A binder for this site on a thioredoxin family protein from Comamonas has to satisfy several kinds of chemistry at once. A strand offers backbone hydrogen-bonding groups, nonpolar side chains lie between it and a helix, and the chain ends in an acidic tail. The problem is to cover the greasy surface without leaving polar groups stranded.

Target sequence: MSMGTRPGTTLWQPITDCADLQTRLPSAPTALVLWGGTHCGVCQAIAPRLAAMAAEHFPQLPLLYVDCQATPAACAQYGVFTLPVLRLYVNGHSALEYARAFGVAQVQQEVAAVLARLAALED

Starting nanobody: QVQLVESGGGLVQPRGSLRLSCAASGFTFDLVFMSWYRQAPGKEREMVSTILWFTGTTNYSDSVKGRFTISRDNAKNTVYLHMNSLKPEDTAVYYCNAISKKKNPWGQGTQVTVSS

Residues are numbered sequentially along each chain, not by an antibody scheme. All structures here are models, and every effect on binding comes from a computed interface score rather than an experiment. Each trial mutates the parent sequence, meaning the best design so far.

## Trial 1: L52→V

L52, in the binder's CDR2, rests against the target's L96 and V114, bridging strand and helix. With valine there, predicted affinity falls. The variant cannot be placed reliably, so its contacts are unknown, but the shorter side chain probably fails to span the gap.

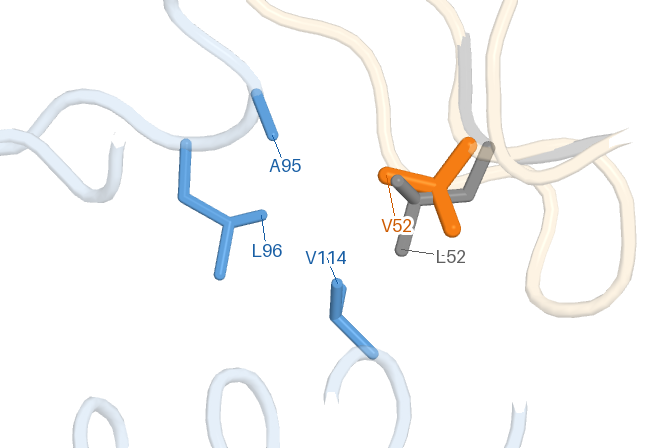
L52→V near the target's A95, L96 and V114, with the old side chain gray, the new one orange and target residues blue. Each close-up shows one of several predicted models, with close polar atoms joined by dashes; the text goes by what most predictions agree on, which may be fewer bonds.

## Trial 2: V32→Y

In CDR1, V32 lies against R117 and L118 of the target helix. Tyrosine is far inferior by the score. No dependable binding geometry emerges, perhaps because a phenol ring is too large for the space valine fills.

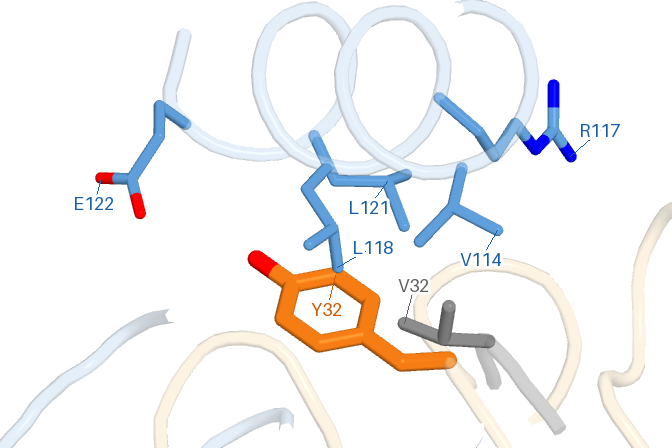
V32→Y beside the target's V114, R117, L118 and L121.

## Trial 3: I99→Y

I99 of CDR3 covers the target's V90 and H93. The modelled interface deteriorates with this mutation. Tyrosine keeps those contacts and adds a hydrogen bond to the target's N91, but the binder's S100 loses its backbone bond to N91, and its N59 loses one to the target's A95. Despite some new contacts elsewhere, making room for the ring appears to cost more than it returns.

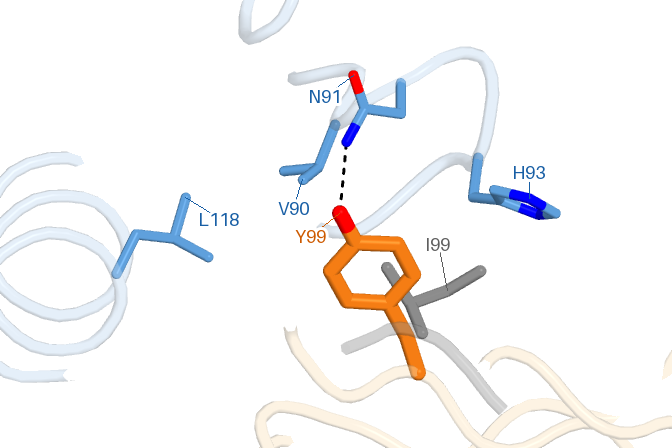
I99→Y with the target's V90, N91, H93 and L118.

## Trial 4: D30→L

D30 in CDR1 only grazes the target's R117 and L121. Predicted affinity is essentially unchanged, and the parent sequence stays. Leucine is just as peripheral, which suggests that the aspartate's charge contributes little here.

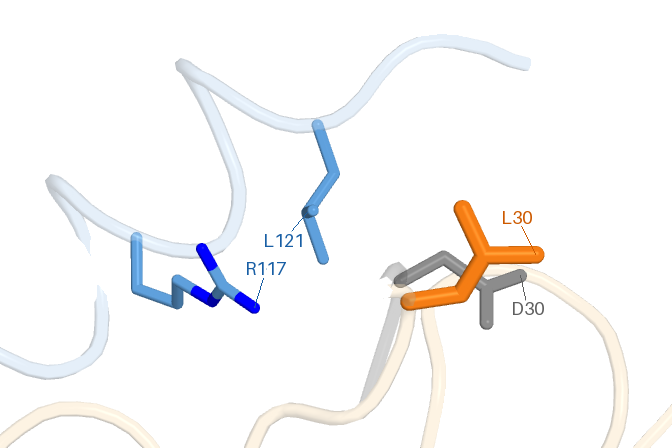
D30→L near the target's R117 and L121.

## Trial 5: N59→A

The binder's N59, in CDR2, hydrogen-bonds to the backbone of the target's A95 and E97 and touches L96. Alanine is expected to hurt. The nanobody adopts a different pose, with A59 against the target's L121. A methyl group cannot replace the amide's hydrogen bonds, which likely help hold the binder in register along the strand.

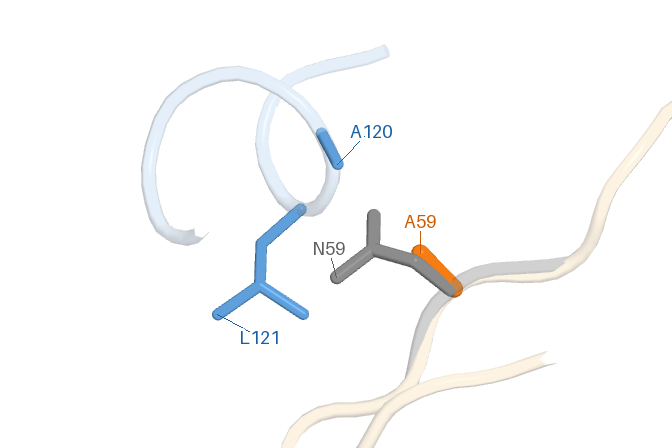
N59→A near the target's A120 and L121, with the old binder laid onto the new pose.

## Trial 6: L52→W

Tryptophan now replaces the leucine that contacts the target's L96 and V114. Predicted affinity falls sharply, and the model settles on no trustworthy arrangement. Together with valine, this suggests a space that suits leucine's size and shape, where being hydrophobic is not enough.

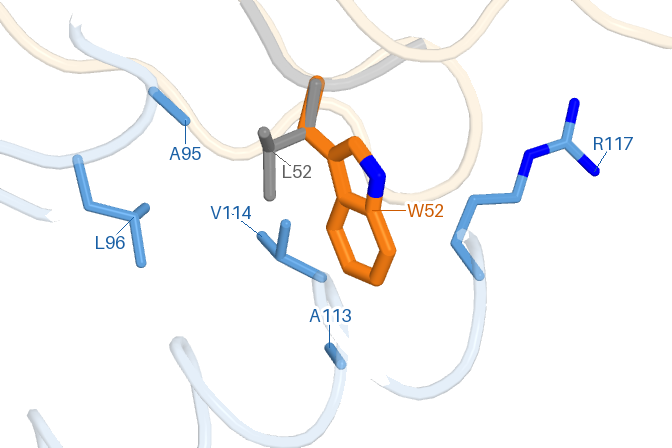
L52→W overlaid on the parent's pose, near the target's A95, L96, V114 and R117.

## Trial 7: I99→F

Phenylalanine takes the place of the isoleucine over the target's V90 and H93. The modelled interface deteriorates greatly, and the binder's placement becomes uncertain. Both aromatics seem to fit this spot poorly, although tyrosine's bond to the target's N91 may have offset part of the cost.

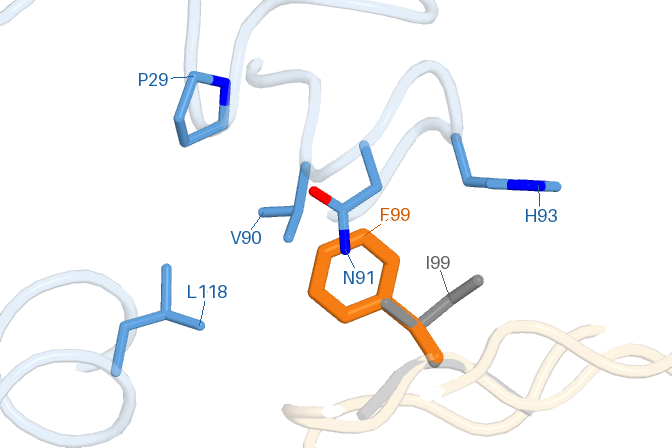
I99→F overlaid on the parent's pose, near the target's V90, N91 and H93.

## Trial 8: F29→S

F29 in CDR1 meets the target through a backbone hydrogen bond to R117. Serine is superior by the score, and F29→S enters the parent sequence. The same bond persists, so the contacts do not explain the gain. A smaller residue might let the loop settle more easily.

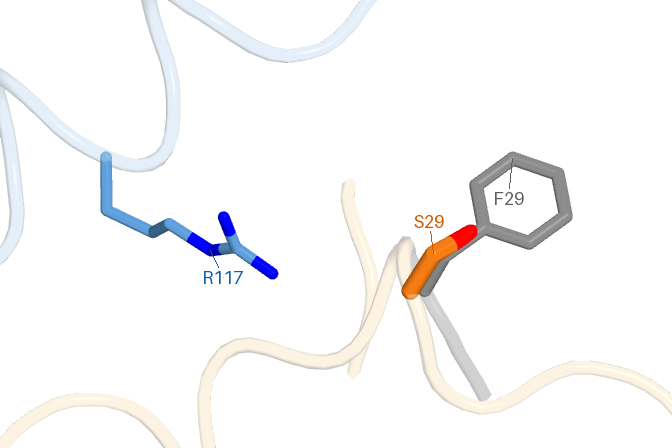
F29→S beside the target's R117.

## Trial 9: L31→I + N97→L

L31 in CDR1 makes a backbone hydrogen bond to the target's R117, while N97 in CDR3 hydrogen-bonds to the target's H93. Predicted affinity rises, and both mutations are carried forward. I31 has no stable target contact, L97 leans on H93, and the binder's F54 loses touch with the target's A113 and V114. Nonpolar cover may suit the histidine ring better than an amide does, but neither mutation can be credited alone.

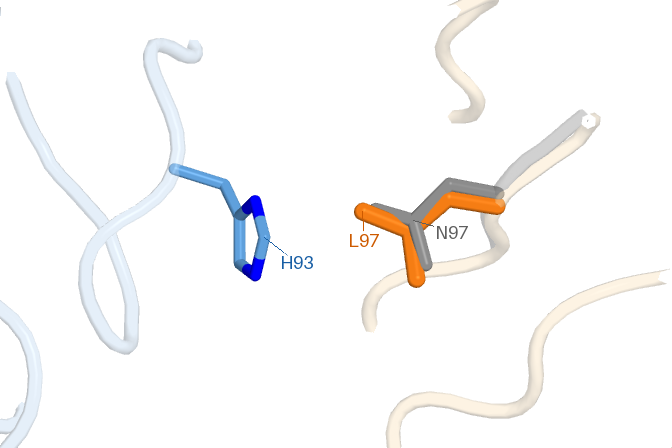
N97→L next to the target's H93.

## Trial 10: F33→A + L97→N

F33 of CDR1 spreads across the target's V90, H93, S94 and A95, and the binder's L97 adjoins H93. The pair is expected to hurt badly. N97 restores its hydrogen bond to H93, but A33 makes no lasting contact, and the binder's N59 and N104 lose bonds to the target's A95 and N91, respectively. A cavity left by the ring is a plausible cause, though the reversion may contribute.

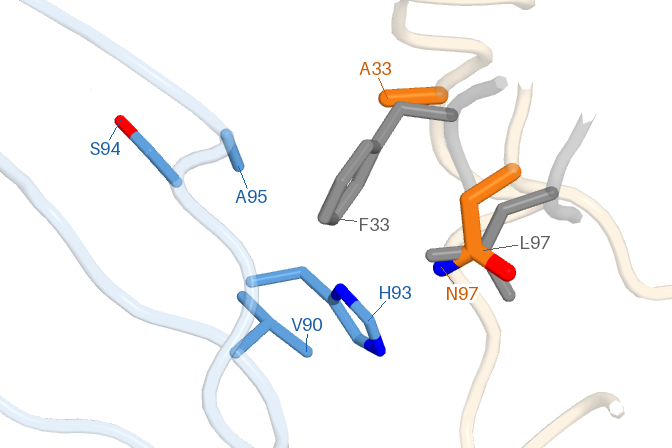
F33→A + L97→N with the target's V90, H93, S94 and A95.

## Trial 11: V32→F + L52→H

The binder's V32 touches the target's R117 and L118, and its L52 now contacts A95 as well as L96 and V114. By the score, this variant is much inferior, and its docking is unresolved. The mutations cannot be separated, but each puts a ring where an earlier aromatic also fared poorly, consistent with limited room beside the helix.

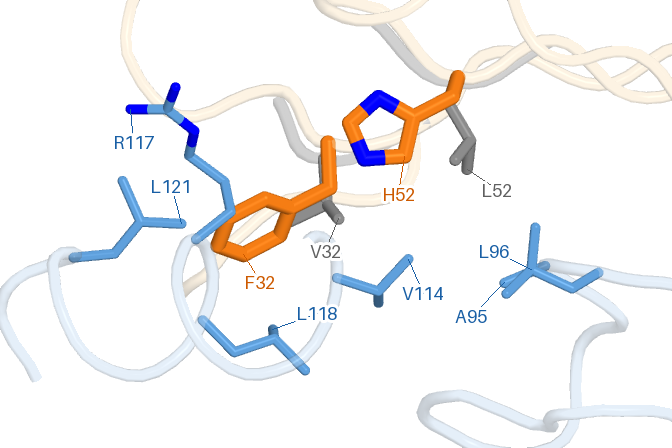
V32→F + L52→H overlaid on the parent's pose, near the target's L96, V114, R117 and L118.

## Trial 12: F33→H

This time the phenylalanine covering the target's V90, H93, S94 and A95 changes alone. Predicted affinity falls steeply. Histidine still reaches V90 and A95 and hydrogen-bonds to the S94 backbone, but it gives up H93, as does the binder's W106. This patch apparently needs a broad nonpolar face more than another hydrogen bond.

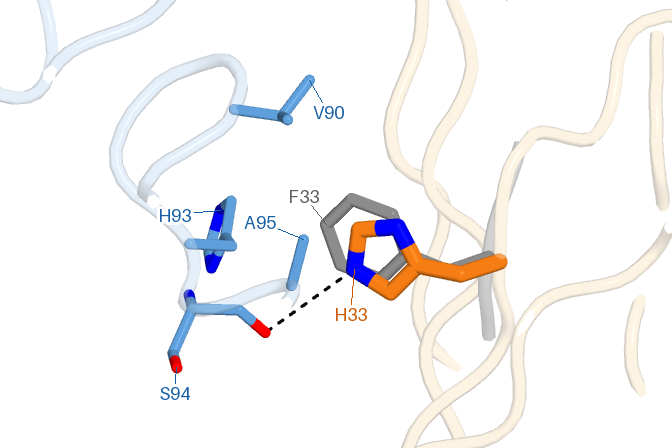
F33→H against the target's V90, H93, S94 and A95.

## Trial 13: S35→R

The binder's S35, at the end of CDR1, has only slight contact with the target's S94. With arginine, the modelled interface deteriorates markedly. R35 reaches the target's H93 and hydrogen-bonds to both the side chain and backbone of S94. Meanwhile, the binder's T50 loses its own bond to that backbone and its contact with A95, so the long, charged side chain seems to displace an existing anchor.

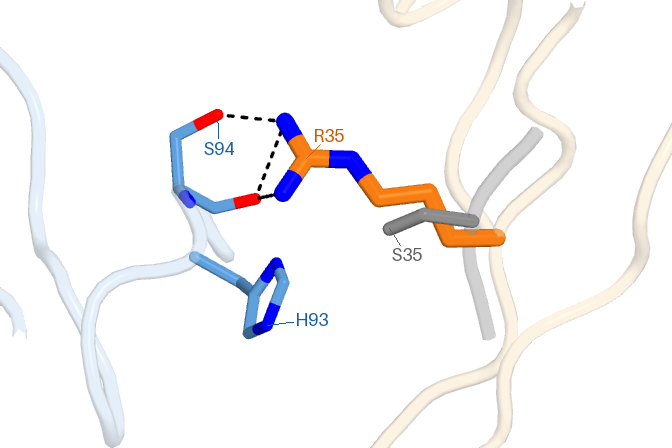
S35→R beside the target's H93 and S94.

## Trial 14: D30→I

In the current parent sequence, the binder's D30 just brushes the target's L121. Isoleucine is expected to hurt substantially. It contacts L121 more fully, but the binder's S100 loses its bond to the target's N91, and its K101 loses one to the L118 backbone. Since leucine was tolerated, branching next to the backbone may matter more than lost charge, although that trial used a different parent.

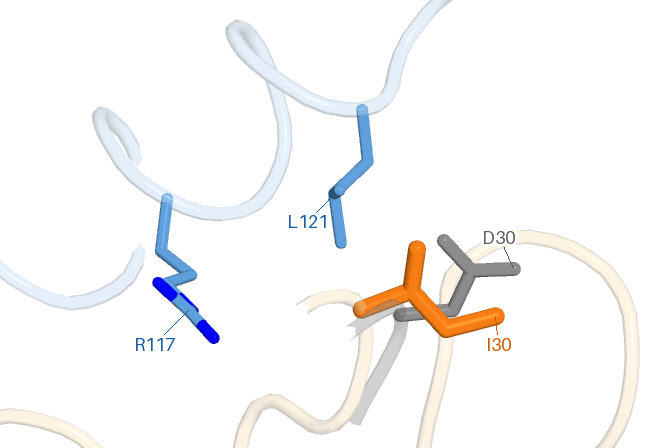
D30→I near the target's R117 and L121.

## Trial 15: F33→Q + I99→M

The binder's F33 and I99 share the target's V90 and H93, with F33 extending to S94 and A95. Predicted affinity falls a long way, and no reliable complex is obtained. Two flexible side chains, one of them polar, probably make a poor cover for this patch, but their separate effects are unknown.

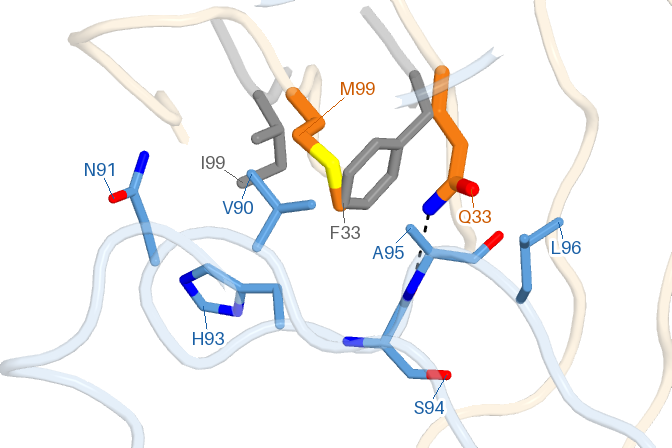
F33→Q + I99→M overlaid on the parent's pose, near the target's V90, H93, S94 and A95.

## Trial 16: L97→I

L97 in CDR3 sits against the target's H93. The modelled interface improves, and isoleucine is kept. I97 maintains that contact, while the binder's F54 regains the target's A113 and V114. As the two isomers differ only in branching, the likely cause is a better fit that subtly reseats the binder.

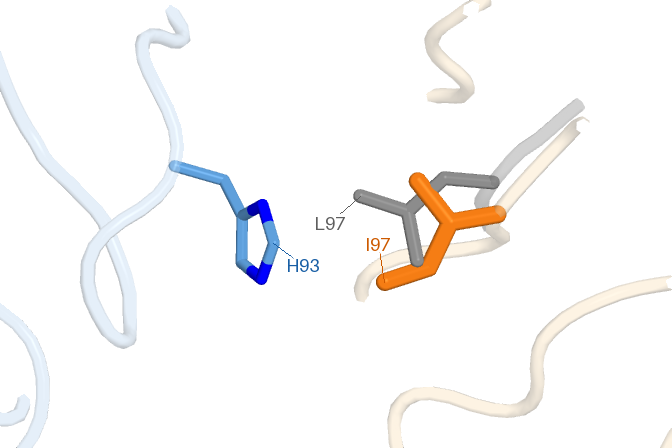
L97→I next to the target's H93.

## What the target favors

The best design carries F29→S + L31→I + N97→I. It is far superior to the start by the score, and its interface is predicted with confidence.

Final nanobody: QVQLVESGGGLVQPRGSLRLSCAASGFTSDIVFMSWYRQAPGKEREMVSTILWFTGTTNYSDSVKGRFTISRDNAKNTVYLHMNSLKPEDTAVYYCIAISKKKNPWGQGTQVTVSS

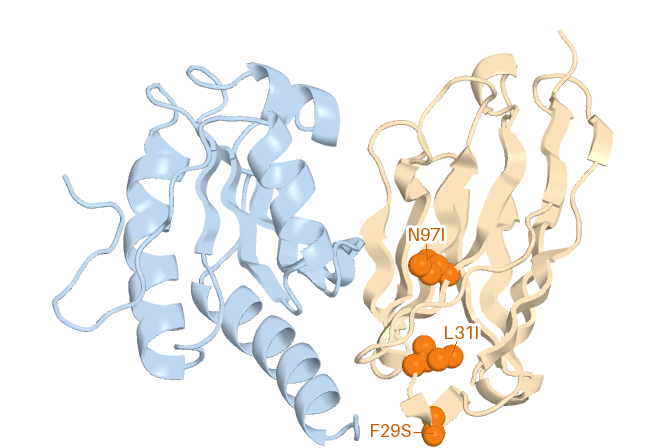
The final complex, with the target pale blue, the binder pale orange and side chains that differ from the start as orange spheres.

The predictions favor close nonpolar cover over the target's V90, H93 and A95, supplied by phenylalanine at binder position 33 and isoleucines at 97 and 99. Toward the target helix, they favor compact aliphatic residues, valine at 32 and leucine at 52, with the binder's F54 lying across A113, V114 and R117. Serine is preferred to phenylalanine at binder position 29, where the contact comes from the backbone.

Polar anchors surround this core. The binder's T50 and N59 bond to the target strand's backbone, and S100 and N104 bond to the target's N91. The binder's K101 forms a salt bridge with the target's D123, though of these anchors only N59 was mutated.

The predictions argue against aromatic rings at binder positions 32, 52 and 99, smaller or more polar residues at 33, and shortening 52 or 59. Arginine at 35 and isoleucine at 30 are also disfavored. Against this target, a new contact is not expected to pay if it disrupts the hydrogen bonds already in place.